User: I have a 112-residue nanobody designed against a gammaproteobacterial DSP-PTPase phosphatase fused to an NAD+ kinase domain-containing protein, possibly just one domain of it.

Target: MSYLKSIKEKAIKIGLLIVLSLSLQVCSNESTNPAGYDMRNTAIPVTNLTTGGQPSKNDLAKMAKNGVKVIVNLRTKGEFRKFDEKKVVESLGMKYVSIPIGDEKDFNLNNVKLLDEALAGLKSPAVVHCASSNRVGGLLALRENLIKNSSVQDSITFGRKSGMGSSEKTVKKLFK

Starting nanobody: EVQLVESGGGLVQAGGSLRLSCVASGITISNHDLAWYRQPPGNERDWVATIESGSTFYADSVKGRFTVSRDNAKNTLYLQMNSLEPEDTATYYCWDMDDTIWGQGTLVTVSS

A model of the two together, with the target as the first chain:
């Protein structure tokens, strides 16, 4: 929960406890599902970057309404069959970028560079997704280390924040 | 460590049936999206069936003959294969889409 500036205090010494009516709700809405998407493991590891699993058609419509400009899909061809994601994304006016990650060898500098190019400095909101966010977190951890020159530990931290799970073992071998 | 171990392959006559198993460890399969793939000799891996968010999906070539299911108590994914044809000859793989983990595979040979 963001510290509401007015809540910092106890300006009121008369014991008005009902004022709690204010801070509520939001608590835990921050990094776990801050935009109300149905994607598994939704996170916002940094401003303008949302990570997660497979978005629904409704999620994609919300993303467009929320100003997302690019959807980066790390799922392999044929992996997802409920709808044609490229067609839906493009019909909503967003850019669709496919960077398939299906095996350990796909965690590599070339794919990190493609991801980095697609994110375009995060000047506009972007979404990166796979099935559950694990591959997303792994590729983003590699980007932190190989492109942004972050330390191994900071790269792991960012990857985990972005949904990295089992891919951590693979990407740790690739850090410099 | 996440592992997927396939079993149940073997030699079977055309028209026969086999049930493949994929035993998972290191994950709870009810929380994961899982698929069966197969690799015919000398070819690329082809998608066979998926169980995703409680729904099942099948390649056209296997619809009506194959059924994917899971047993959460045994942490096991199954592929029931009926009315097998020689074209079903392949190494069959279990895949955890959420963790990008492939099993070792189990060979199915369908003789004519």
């Amino acid at each position: 929960m963001s510290y509401l500036k007015s809540i910092k205090e106890k300006a009121i010494k008369i014991g008005l406890l009902i004022v709690l009516s204010l801070s509520l709700q939001v608590c835990s809405n921050e990094s776990t599902n801050p935009a109300g998407y149905d994607m598994r493991n939704t996170a916002i590891p940094v401003t303008n970057l949302t990570t997660g699993g497979q978005p629904s058609k409704n999620d994609l419509a919300k993303m467009a309404k929320n100003g997302v400009k690019v959807i980066v899909n790390l799922r392999t061809k044929g992996e997802f069959r409920k709808f044609d994601e490229k067609k839906v994304v493009e019909s909503l006016g967003m850019k669709y970028v496919s960077i398939p990650i299906g095996d350990e060898k796909d965690f590599n500098l070339n794919n990190v560079k493609l991801l980095d190019e697609a994110l375009a400095g995060l000047k506009s909101p972007a979404v990166v997704h796979c099935a559950s966010s694990n591959r997303v977190g792994g590729l983003l951890a590699l980007r932190e280390n190989l492109i942004k020159n972050s330390s191994v530990q900071d790269s792991i931290t960012f990857g985990r924040k972005s949904g990295m799970g089992s891919s951590e073992k693979t990407v740790k071998k690739l850090f410099k | 460590e996440v592992q997927l171990v396939e079993s149940g392959g073997g030699l079977v006559q055309a028209g026969g049936s086999l049930r493949l198993s994929c035993v998972a460890s290191g994950i709870t399969i009810s929380n994961h999206d899982l698929a069966w793939y197969r690799q015919p000799p000398g070819n690329e891996r082809d998608w066979v069936a998926t169980i995703e968010s409680g729904s099942t999906f099948y390649a056209d070539s296997v619809k009506g003959r194959f059924t994917v299911s899971r047993d959460n108590a045994k942490n096991t994914l199954y592929l029931q294969m009926n009315s097998l044809e020689p074209e079903d000859t392949a190494t069959y793989y279990c895949w955890d889409m959420d963790d990008t983990i492939w099993g070792q595979g189990t060979l199915v040979t369908v003789s004519s």

How does it sit?

Model: All structures and outcomes here are computed predictions, untested by experiment. Numbering is sequential along each chain, not by an antibody scheme.

In the binder's CDR3, Trp95 and Met97 rest against target Glu79, Asp99 hydrogen-bonds to target Ser166, and Thr100 leans on target Arg135. Salt bridges join binder Asp33 and Asp98 to target Arg40, binder Glu52 to target Arg75, and binder Arg45 to target Asp103. Binder Trp47 and Phe57 meet target Arg81 and Lys82, respectively.

User: What do D98T and I101D do in the first round?

Model: Predicted binding is weaker. Binder Asp98 pairs with target Arg40 and makes backbone hydrogen bonds to Ser132 and Asn134, while binder Ile101 only grazes target Ser166. The variant has no reliable placement, so its contacts cannot tell us which mutation matters.

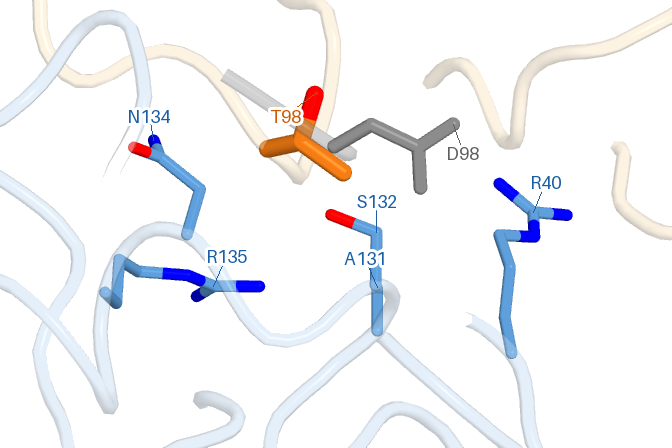
D98T near target Arg40, Ser132 and Asn134, with the old side chain gray, the new one orange and target residues blue. Here and below, any dashes link polar atoms that lie close in one sampled model; the description keeps to bonds found in a majority of the models.

User: What about T100I?

Model: It makes predicted binding stronger and becomes the baseline. Where threonine touches only target Arg135, isoleucine also reaches Gly102, Asp103 and Phe107. A larger, nonpolar side chain probably suits this patch of backbone, aromatic ring and arginine stalk. Elsewhere, binder Asp33 gains a salt bridge to target Arg75.

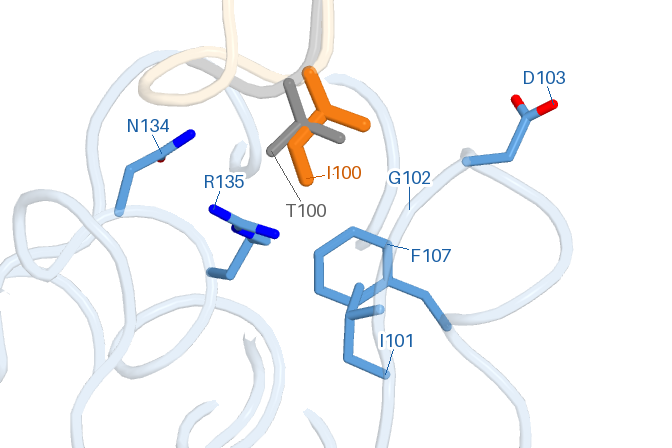
T100I among target Gly102, Asp103, Phe107 and Arg135.

User: And F57Y, W95F and D98S together?

Model: Predicted binding is much weaker. In the baseline, binder Phe57 lies against target Arg81, Trp95 against target Glu79 and Gly102, and Asp98 bridges to target Arg40. The mutations add a hydroxyl, shrink a ring system and remove a charge, but with no dependable pose their effects cannot be separated.

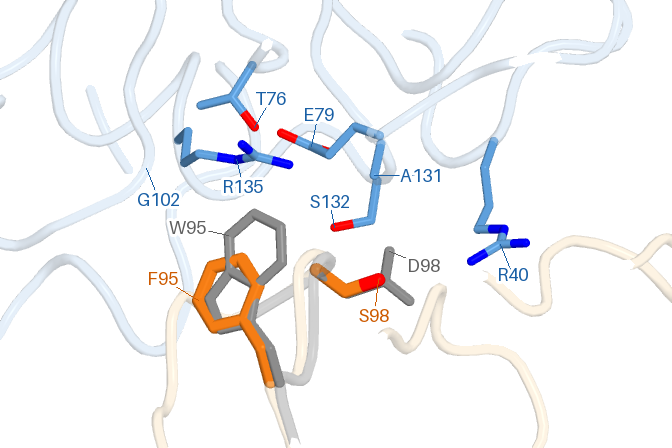
D98S and W95F with target Arg40, Glu79, Gly102 and Ser132.

User: How does W95D fare alone?

Model: This one mutation leaves predicted binding far weaker. The tryptophan spans target Glu79 and Gly102, whereas the aspartate variant cannot be placed with confidence. Losing a broad ring and putting negative charge beside a glutamate are both plausible causes.

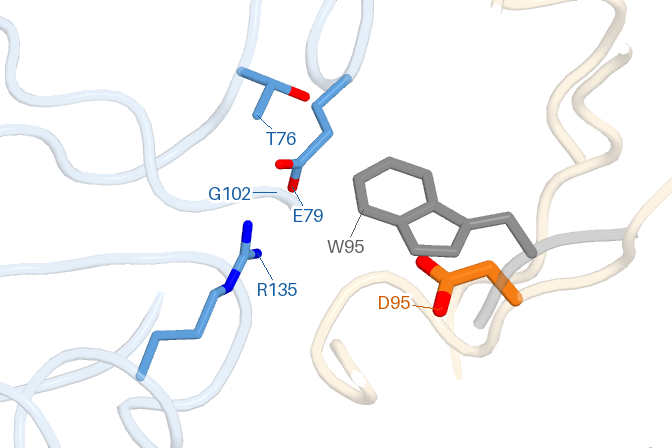
W95D near target Thr76, Glu79, Gly102 and Arg135.

User: What happens with E52D and I100T?

Model: Much weaker binding is predicted. Binder Glu52, in CDR2, bridges to target Arg75 and touches Phe80, and the variant's contacts are uncertain. I100T undoes the earlier gain, but the starting design holds a pose with threonine, so the shorter reach of aspartate probably costs something too.

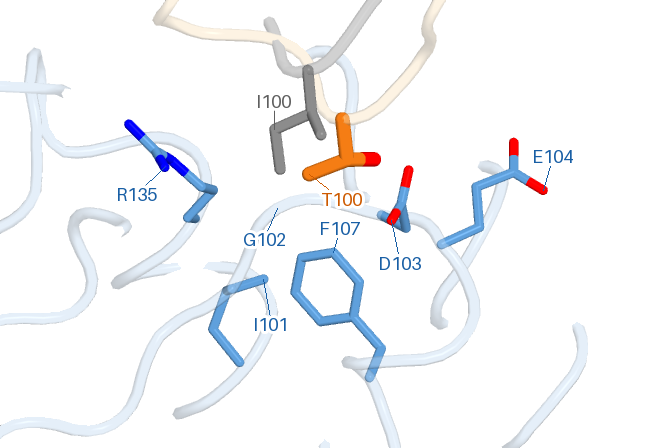
I100T beside target Gly102, Asp103, Phe107 and Arg135.

User: How about N31K, T50K and F57Y?

Model: The trio gives far weaker predicted binding. Binder Asn31, in CDR1, has a backbone hydrogen bond to target Arg40, Thr50 has no steady partner, and Phe57 meets target Arg81. Extra lysines may be unwelcome near these basic residues, though no trustworthy pose supports that inference.

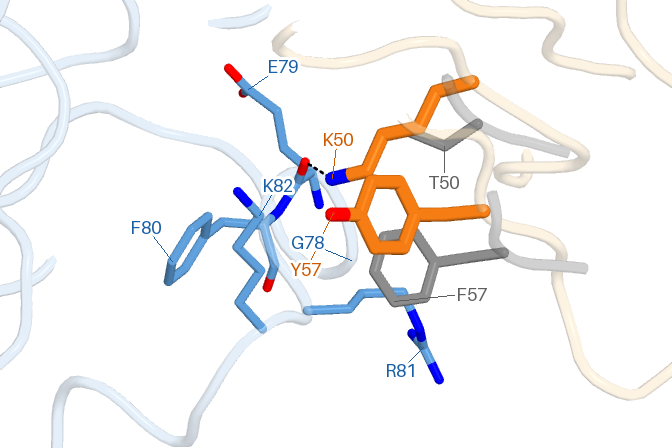
T50K and F57Y near target Glu79, Phe80, Arg81 and Lys82.

User: What comes of E52S, S55N and I100S?

Model: Predicted binding is again much weaker. Serine lacks both the charge binder Glu52 offers target Arg75 and the bulk binder Ile100 sets against target Phe107. Binder Ser55 merely brushes target Lys82, making the other two mutations likelier causes, although the new arrangement is unresolved.

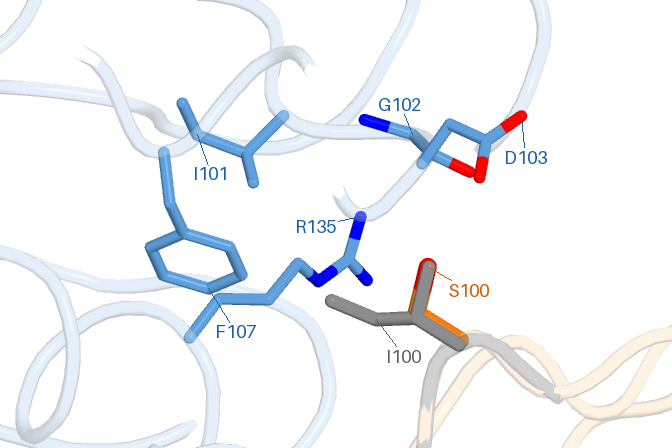
I100S, laid onto the earlier design's pose, with target Gly102, Phe107 and Arg135.

User: And a round with E52W and D99I?

Model: They make predicted binding far weaker. Tryptophan cannot keep the salt bridge to target Arg75, and isoleucine's side chain cannot replace binder Asp99's hydrogen bond to target Ser166. No convincing pose emerges, and either loss could matter.

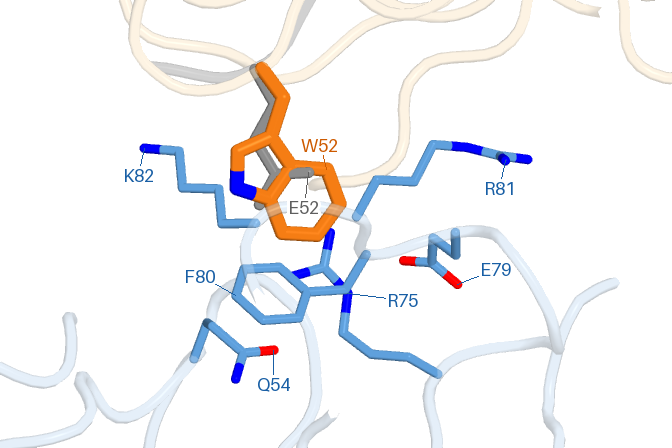
E52W, superimposed on the earlier design's pose, with target Arg75, Glu79 and Phe80.

User: What does D98V do?

Model: Predicted binding is about the same, so the baseline still carries only T100I. Valine gives up the salt bridge to target Arg40 but keeps the Ser132 contact and the backbone hydrogen bond to Asn134. Binder Ile100 also loses touch with target Asp103. The negative charge at binder position 98 appears dispensable.

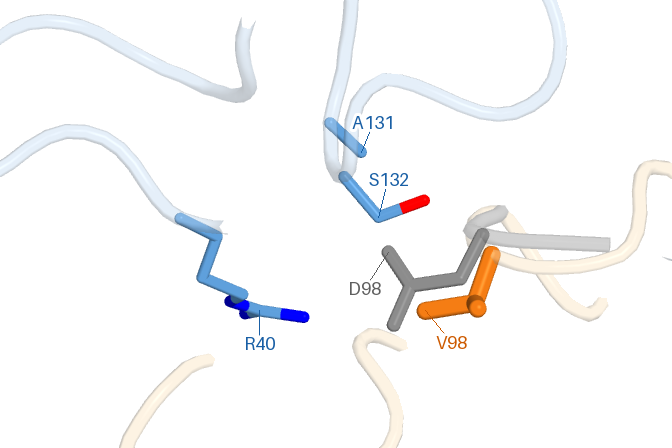
D98V beside target Arg40, Ala131 and Ser132.

User: What about W95Y with D99S?

Model: The pair's predicted binding is much weaker. Tyrosine may cover target Glu79 and Gly102 less well than tryptophan, and serine may miss aspartate's hydrogen bond to target Ser166. The variant's placement is too uncertain to say.

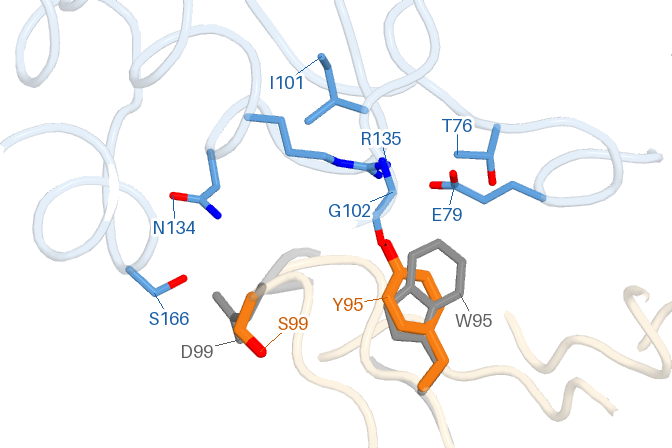
W95Y and D99S with target Glu79, Gly102 and Ser166.

User: How do F57H and I100S fare?

Model: Binding is predicted to be far weaker. Both swap nonpolar side chains for smaller, polar ones, the first against target Arg81 and the second at the target's Phe107 patch. Lost packing is a reasonable guess, but the new contacts cannot be read reliably.

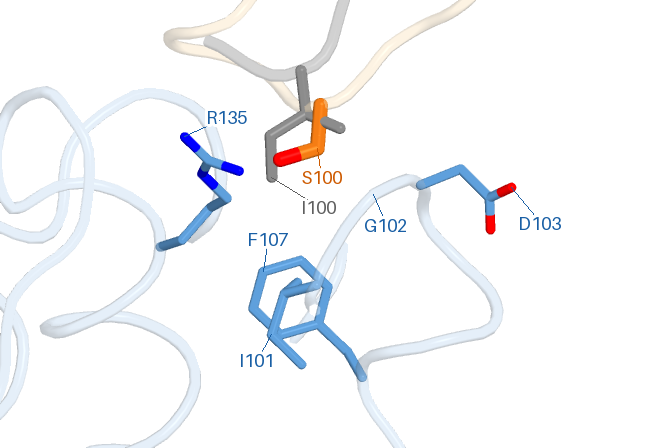
I100S near target Gly102, Asp103, Phe107 and Arg135.

User: And D33S with I100N?

Model: Here too, predicted binding is much weaker, with no settled pose. Binder position 33 loses the charge that pairs with target Arg75, and asparagine brings a polar amide where isoleucine meets target Phe107. That fits a nonpolar preference at binder position 100 without isolating it.

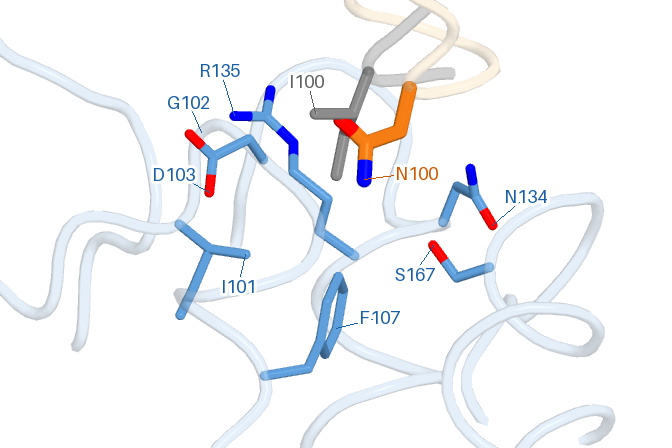
I100N among target Gly102, Asp103, Phe107 and Arg135.

User: What happens with G54S, S55T and D98F?

Model: Predicted binding is much stronger, and all three enter the baseline. Binder Phe98 trades the salt bridge for packing against target Arg40 and Ala131, retaining the Ser132 contact and the backbone bond to Asn134. Binder position 54 has no steady contact before or after, and position 55 loses its faint touch on target Lys82. Binder Asn31 also releases target Arg40, and binder Asp33 releases target Arg75.

Aromatic rings pack well against arginine, so Phe98 is the likeliest contributor, though it is not tested alone.

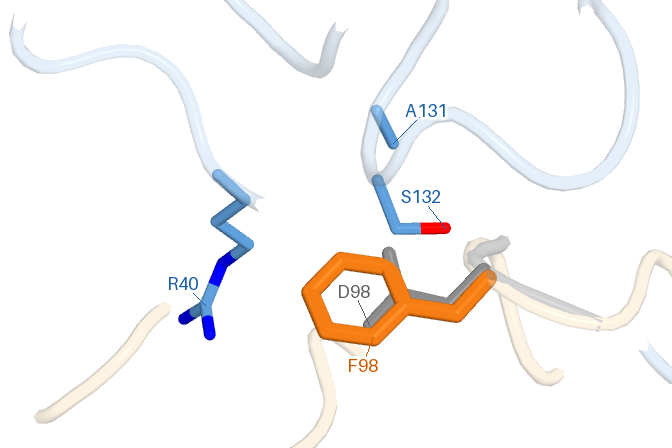
D98F beside target Arg40, Ala131 and Ser132.

User: What about E52K and F57M?

Model: The result is far weaker predicted binding. Binder Glu52 bridges to target Arg75, and Phe57 lies against target Arg81 and Lys82, but neither replacement holds a lasting contact. Charge reversal probably turns attraction into repulsion, while flexible methionine may substitute poorly for a flat ring.

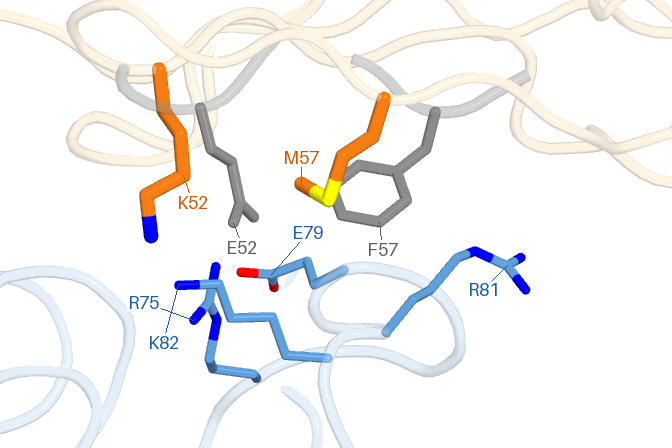
E52K and F57M with target Arg75, Arg81 and Lys82.

User: And F98W with I100L?

Model: Stronger binding is predicted, and both join the baseline. Binder Trp98 keeps phenylalanine's contacts and adds a backbone hydrogen bond to target Ser132, while Leu100 adds target Ile101 to isoleucine's partners. Binder Asp33 regains target Arg75, and binder Asp99's hydrogen bond to target Ser166 becomes a backbone one. Either mutation, or both, may improve the fit.

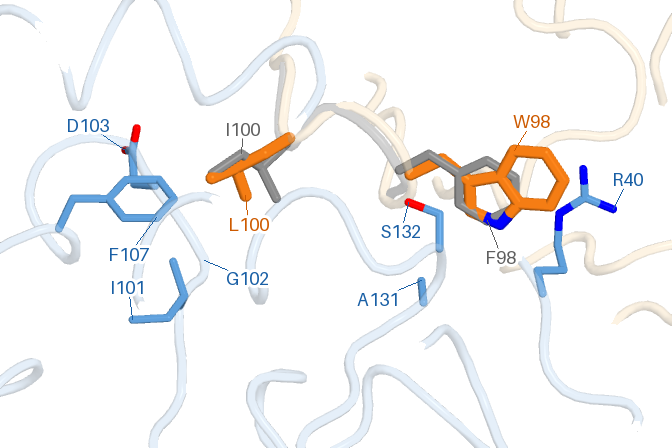
I100L and F98W with target Arg40, Ile101, Phe107 and Ser132.

User: Which design comes out best, and what does this target want?

Model: The best carries G54S, S55T, D98W and T100L, and its predicted binding is much stronger than the starting design's, with a confidently modelled interface.

Final nanobody: EVQLVESGGGLVQAGGSLRLSCVASGITISNHDLAWYRQPPGNERDWVATIESSTTFYADSVKGRFTVSRDNAKNTLYLQMNSLEPEDTATYYCWDMWDLIWGQGTLVTVSS

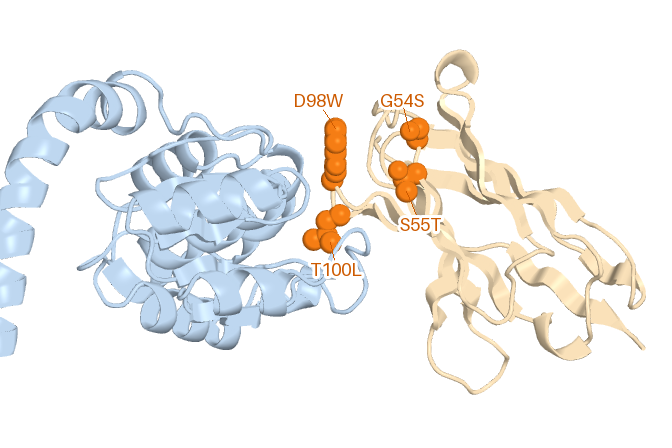
The whole final complex, with the target pale blue, the binder pale orange and side chains that differ from the start as orange spheres.

The predictions favor a CDR3 rich in large, nonpolar side chains: tryptophan at 95 against target Glu79 and Gly102, an aromatic at 98 against target Arg40, Ala131 and Ser132, and leucine or isoleucine at 100 by target Phe107 and Arg135.

They also favor keeping binder Glu52 and Asp33 for target Arg75, Phe57 for target Arg81 and Lys82, and Asp99 for target Ser166, though that evidence comes from combined mutations. Binder Trp47, Met97 and Trp102 make contacts but are untested.

They argue against aspartate at binder position 95 and, less directly, against smaller rings there, polar residues at 100, and replacing Glu52, particularly with a positive charge facing the target's arginine.